Designing a nanobody against a Bordetella RND transporter

The target is an RND transporter from Bordetella, possibly a single domain of it: MGFSRKLGSTFAMTTAMAVVSLATPMAFAQQASASGEVRRIDPAAGTVTIKHDAIAALDLPAMTLVYQAEPKLLADIKAGDKVSFTATRKDGRYIVTAISK

The starting binder is a nanobody of 116 residues: EVQLVESGGGLVQAGGSLRLFCAASGFTLGNKASAWLRQAPGKRREWVALIEDDGRTSYADSVKDRFTISRDNAKNTVSLQMNSLKPEDTAIYFCARLDSDNRMLWGQGTQVTVSS

The site comprises the target's strand residues M63 to V66, R89, R93 and Y94, and its loop residues D59 to A62, D91 and G92. The nanobody faces it with CDR2, CDR3 and part of its framework, where L37, R45 and W106 meet target D59, and W47 meets target P61. Numbering runs sequentially along each chain, without an antibody scheme.

All structures here are models, and every effect on binding comes from a computed score rather than an experiment. Each variant is made from the baseline, the best design so far, and compared with it. Substitutions are always in the nanobody.

1. What does M to E at position 104 do? The variant ranks far worse. In the baseline, this CDR3 methionine rests against target Y94 and shares a backbone hydrogen bond with target G92. The variant cannot be placed reliably. Glutamate could make the same backbone bond, so the likelier problem is a charge where a nonpolar side chain meets an aromatic ring.

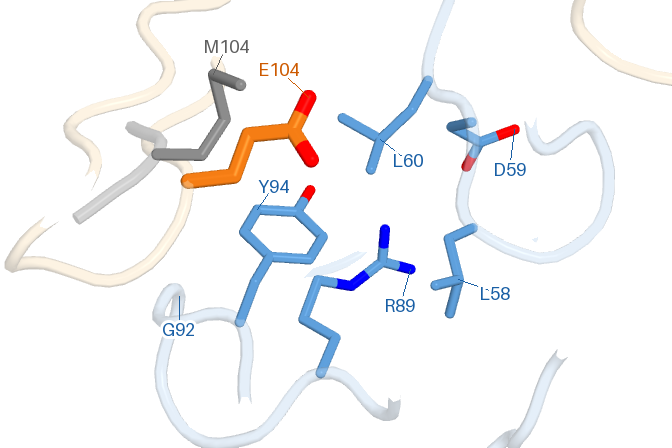
M to E at 104, overlaid on the earlier pose near target D59, R89, G92 and Y94, with the old side chain gray, the new one orange and target residues blue. The close-ups each come from a single predicted structure, whose polar contacts are dashed; some don't hold up in repeat predictions, and the text doesn't count them.

2. How does N to D at position 102 fare with R to V at 103? The pair is far inferior by the score. In CDR3, N102 lies against target V66, while R103 contacts target G92 and R93 and hydrogen-bonds to the backbone of target D91. The variant's pose is uncertain. Adding a charge beside a valine or shortening the arginine could each be costly.

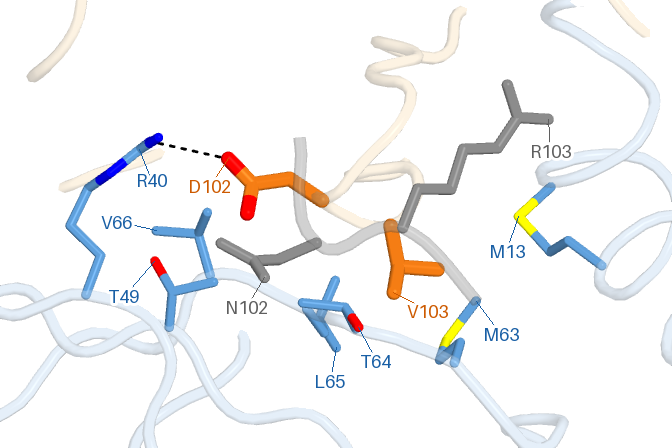
N to D at 102 and R to V at 103, with target residues including M63, T64, L65 and V66.

3. What follows from N to G at position 31? The variant is predicted to bind better and becomes the baseline. Neither residue keeps up a contact with the target from this CDR1 position, so the interface offers no explanation. Glycine's backbone freedom may suit the loop.

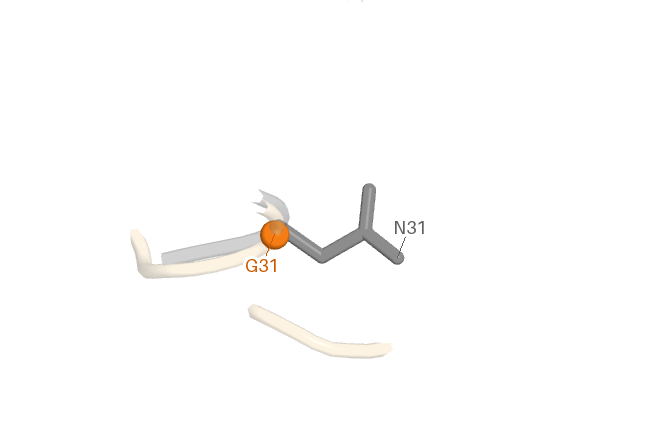
N to G at 31, with no target residue near enough to draw.

4. What about S to P at position 100 with D to S at 101? This variant comes out ahead in the prediction, and both substitutions are carried forward. Position 100 has no lasting target contact before or after. D101 hydrogen-bonds to target R93 through backbone, and S101 also makes a hydrogen bond to that arginine. Proline may stiffen CDR3 while serine supplies a small polar partner, but their contributions cannot be separated.

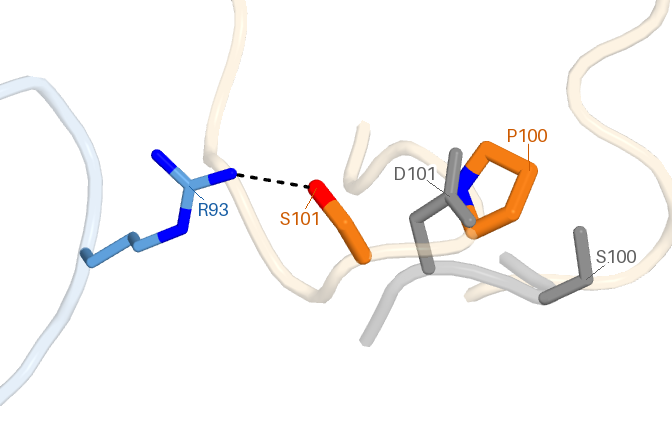
S to P at 100 and D to S at 101, with target R93.

5. What happens with L to Q at position 50 and L to R at 98? The variant ranks far worse. Binder L50, in CDR2, covers target P61 and M63, and binder L98, in CDR3, sits against target L65. After the change the pose shifts: Q50 hydrogen-bonds to the backbone of target T64, and R98 only grazes target V66. Binder S101 and N102 lose their partners, and binder R56 nears the like charge of target R40. Polar side chains seem a poor trade for leucines on this nonpolar patch.

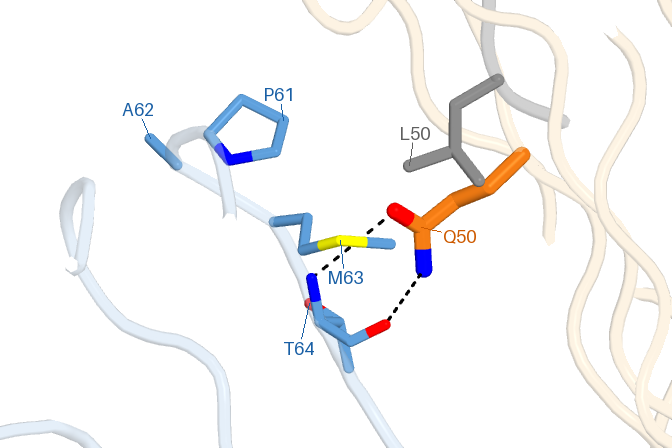
L to Q at 50, with target P61, A62, M63 and T64.

6. How do L to G at position 98 and N to S at 102 compare with the baseline? They fall far behind in the prediction. The original side chains meet neighbouring target residues, L65 and V66, and the variant has no dependable placement. Both replacements are smaller, which may leave too little surface against this strand.

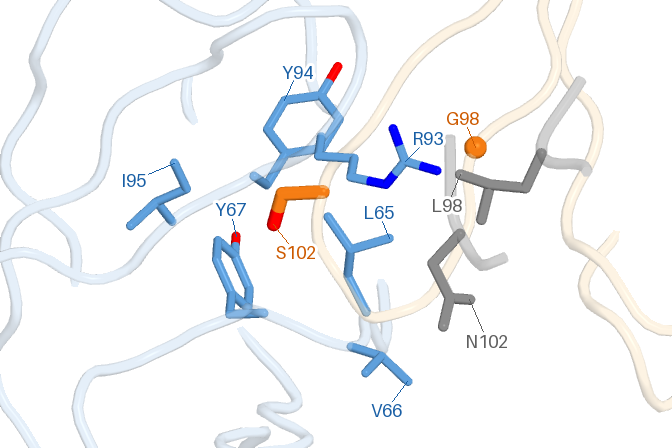
L to G at 98 and N to S at 102, overlaid on the earlier pose near target L65, V66, R93 and Y94.

7. What comes of L to K at position 98 with S to G at 101? Predicted binding is much worse, and the model does not settle on an arrangement. Lysine brings a charge to the position facing target L65, while glycine removes the hydroxyl from the residue bonded to target R93. Either could contribute.

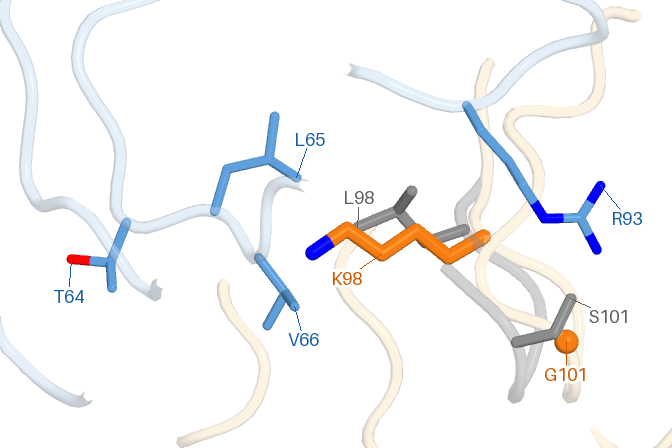
L to K at 98 and S to G at 101, overlaid on the earlier pose near target T64, L65, V66 and R93.

8. What is the effect of E to I at position 52 with S to I at 101? The variant is inferior by the score, and by a wide margin. In the baseline, E52 of CDR2 leans on target M63 and hydrogen-bonds to the backbone of target T64, while S101 bonds to target R93. No trustworthy pose emerges. Isoleucine's side chain cannot hydrogen-bond, a plausible drawback at either position.

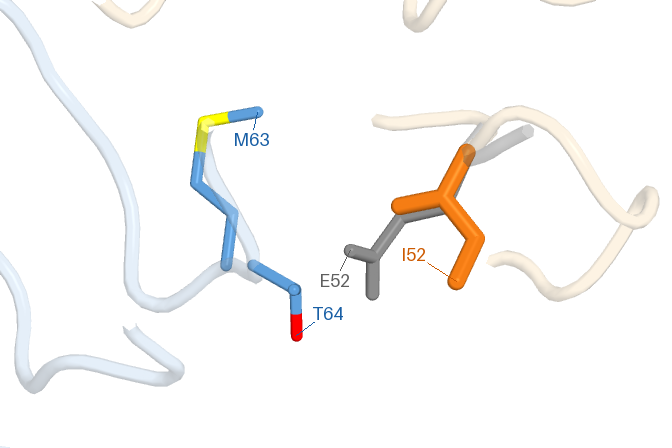
E to I at 52, overlaid on the earlier pose beside target M63 and T64.

9. What does R to G at position 103 do? It ranks far worse, with the docking left uncertain. Glycine removes the whole side chain that lies along target G92 and R93, at a position also bonded to the backbone of target D91. This single substitution suggests that arginine contributes more than its closeness to the positive target R93 costs, although glycine may also loosen CDR3.

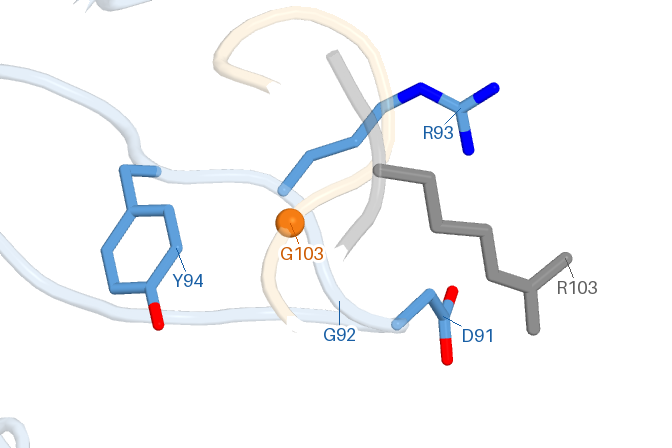
R to G at 103, overlaid on the earlier pose near target D91, G92, R93 and Y94.

10. How does E to Q at position 52 fare with N to A at 102? The pair comes out far behind in the prediction, and its binding geometry is unresolved. Glutamine keeps glutamate's size beside target M63 and T64, but as a neutral group it may accept a backbone hydrogen bond less strongly. Alanine offers less surface to target V66. Neither can be singled out.

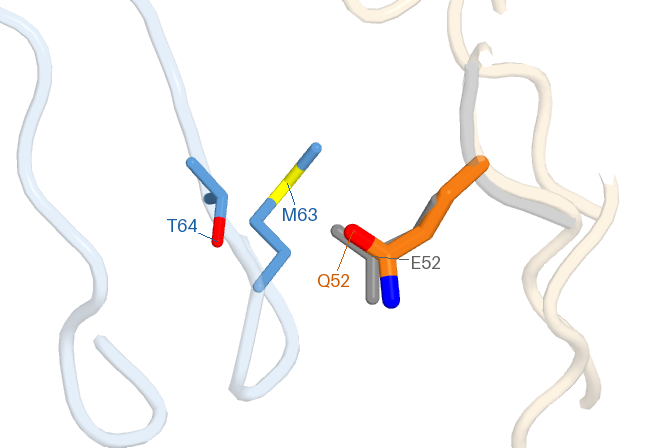
E to Q at 52, overlaid on the earlier pose beside target M63 and T64.

11. What about L to F at position 98 with R to S at 103? This variant is predicted to bind much worse, and its placement is doubtful. Phenylalanine stays nonpolar opposite target L65, but is bulkier and flatter than leucine. Serine lacks arginine's reach along target G92 and R93. Since removing that arginine is already costly alone, the result says little about phenylalanine.

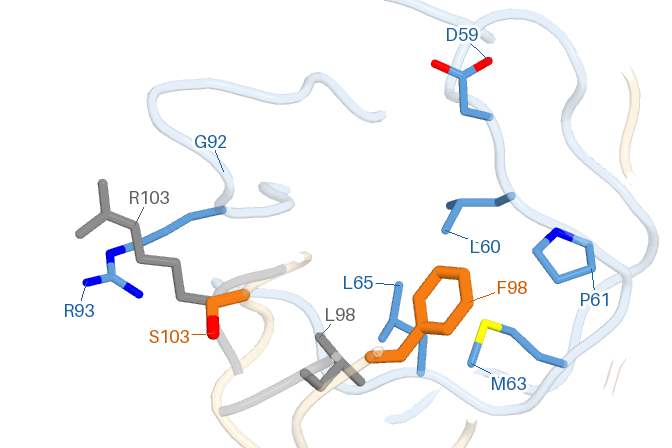
L to F at 98 and R to S at 103, with target residues including M63, L65, G92 and R93.

12. What follows from L to F at position 50 and R to Y at 103? The variant ranks far below the baseline, without a convincing pose. A rigid ring may crowd target P61 and M63 where leucine fits. Tyrosine is large, but lacks the flexibility and charge that arginine brings to the target's D91 to R93 loop. Either mismatch could be responsible.

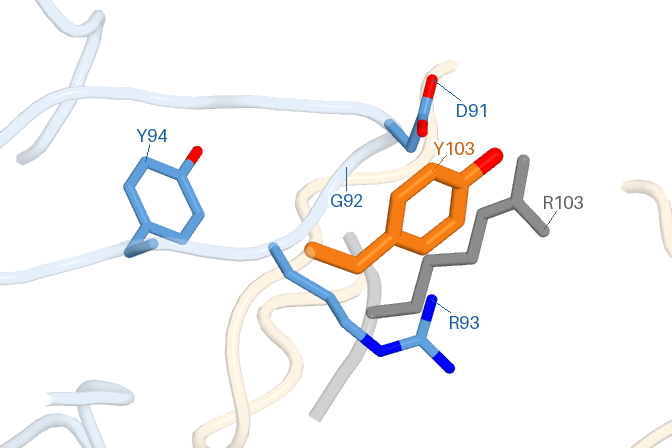
R to Y at 103, overlaid on the earlier pose near target D91, G92, R93 and Y94.

13. What happens with N to I at position 102? By the score, it is far inferior. Asparagine touches target V66, so a nonpolar replacement might seem suitable, yet isoleucine holds no lasting target contact. The pose shifts, moving binder L98 from target L65 to M63 and bringing binder P100 against target Y94. Binder L37 and L50 lose target D59 and P61, respectively. Asparagine may help set the shape of CDR3.

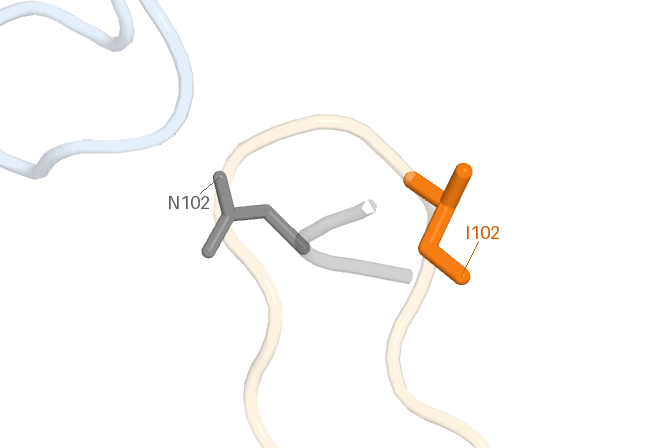
N to I at 102, with the old binder overlaid on the new pose and no target residue near enough to draw.

14. How do L to K at position 50 and R to I at 103 perform? They land far behind in the prediction, which yields no reliable complex. Lysine puts a charge at the position covering target P61 and M63. Isoleucine removes the repulsion with target R93, but also arginine's length and polar tip. Any relief is evidently outweighed in this pair.

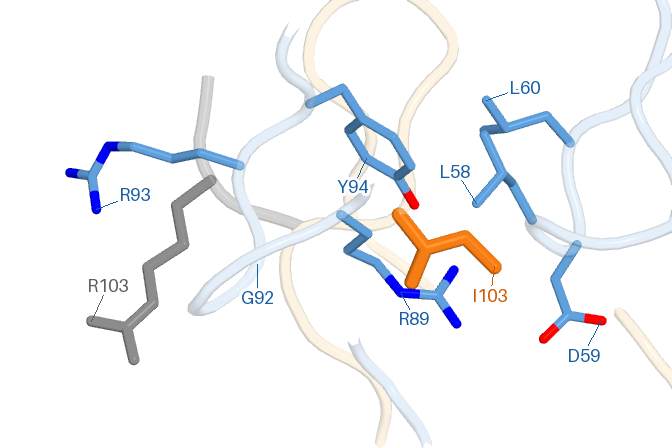
R to I at 103, overlaid on the earlier pose near target residues including R89, G92, R93 and Y94.

15. What comes of K to R at position 32 with T to I at 57? The variant ranks better and becomes the baseline, with both substitutions kept. Neither position, in CDR1 and CDR2 respectively, touches the target consistently before or after. The contacts do not explain the gain, and neither substitution is tested alone.

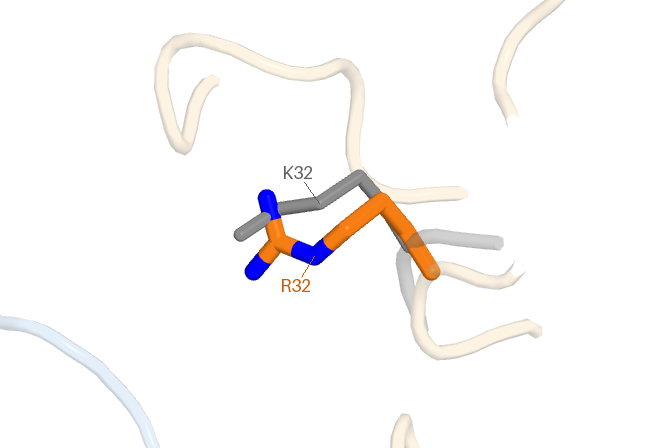
K to R at 32, with no target residue near enough to draw.

16. What does L to F at position 29 do? The variant ranks about level with the baseline and is not kept. This CDR1 position has no persistent target contact with either side chain. Elsewhere, a backbone hydrogen bond appears between binder S101 and target R93, without a clear predicted benefit.

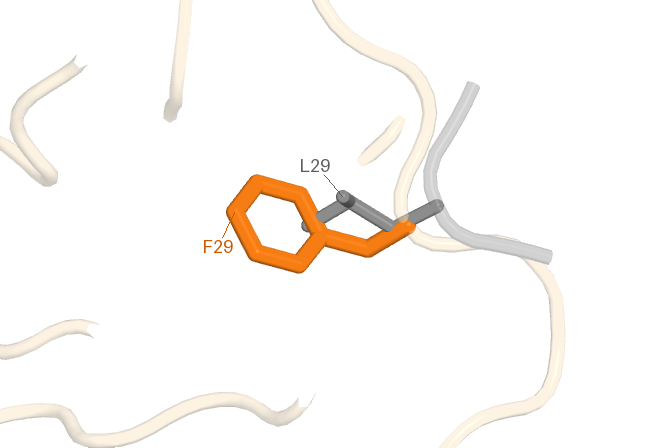
L to F at 29, with no target residue near enough to draw.

17. What is the effect of L to M at position 98 with S to W at 101? The variant is predicted to bind worse, so the baseline stands. Methionine only brushes target L65, where leucine sits snugly, and W101 hydrogen-bonds to target R93 through backbone. Looser nonpolar contact, the loss of serine's hydroxyl or tryptophan's bulk could account for the decline.

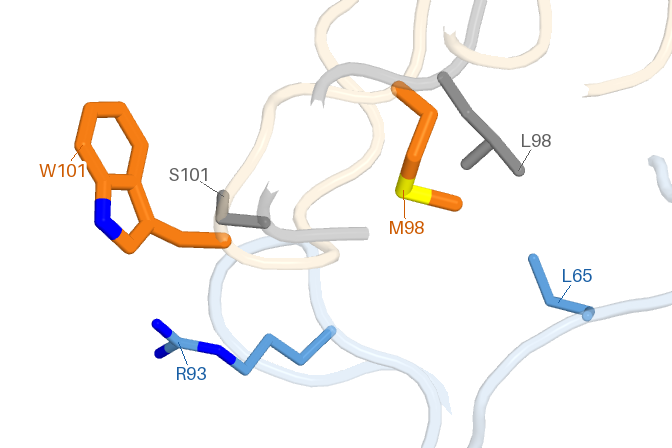
L to M at 98 and S to W at 101, with target L65 and R93.

The best design overall is variant 15, which carries N to G at 31, K to R at 32, T to I at 57, S to P at 100 and D to S at 101. It ranks far better than the start, and its interface is predicted with confidence: EVQLVESGGGLVQAGGSLRLFCAASGFTLGGRASAWLRQAPGKRREWVALIEDDGRISYADSVKDRFTISRDNAKNTVSLQMNSLKPEDTAIYFCARLDPSNRMLWGQGTQVTVSS

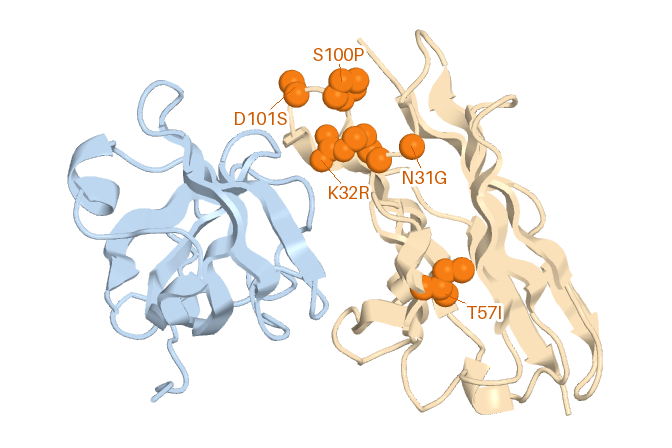
The final complex, with the target pale blue, the binder pale orange and the side chains that differ from the start as orange spheres.

What does this target want from a binder? The predictions favor nonpolar side chains against its nonpolar residues: binder L50 on target P61 and M63, binder L98 on target L65, and binder M104 on target Y94. They also favor polar residues in particular places: binder E52 at the backbone of target T64, binder S101 by target R93, binder N102 by target V66, and the long binder R103 along target G92 and R93. Single substitutions support the choices at 102, 103 and 104, while the evidence at 50, 52, 98 and 101 comes only from pairs.

The framework contacts are never substituted, but are present in both the starting and final models. Binder R45 forms a salt bridge with target D59, binder L37 and W106 rest against that aspartate, and binder W47 meets target P61.

The predictions argue against charges at binder positions 50, 98 and 104, against replacing R103 merely to avoid a like charge, and against assuming that a more hydrophobic residue at 102 fits better. They favor preserving the central contacts and exploring nearby loop positions, since four of the five retained substitutions have no steady contact with the target.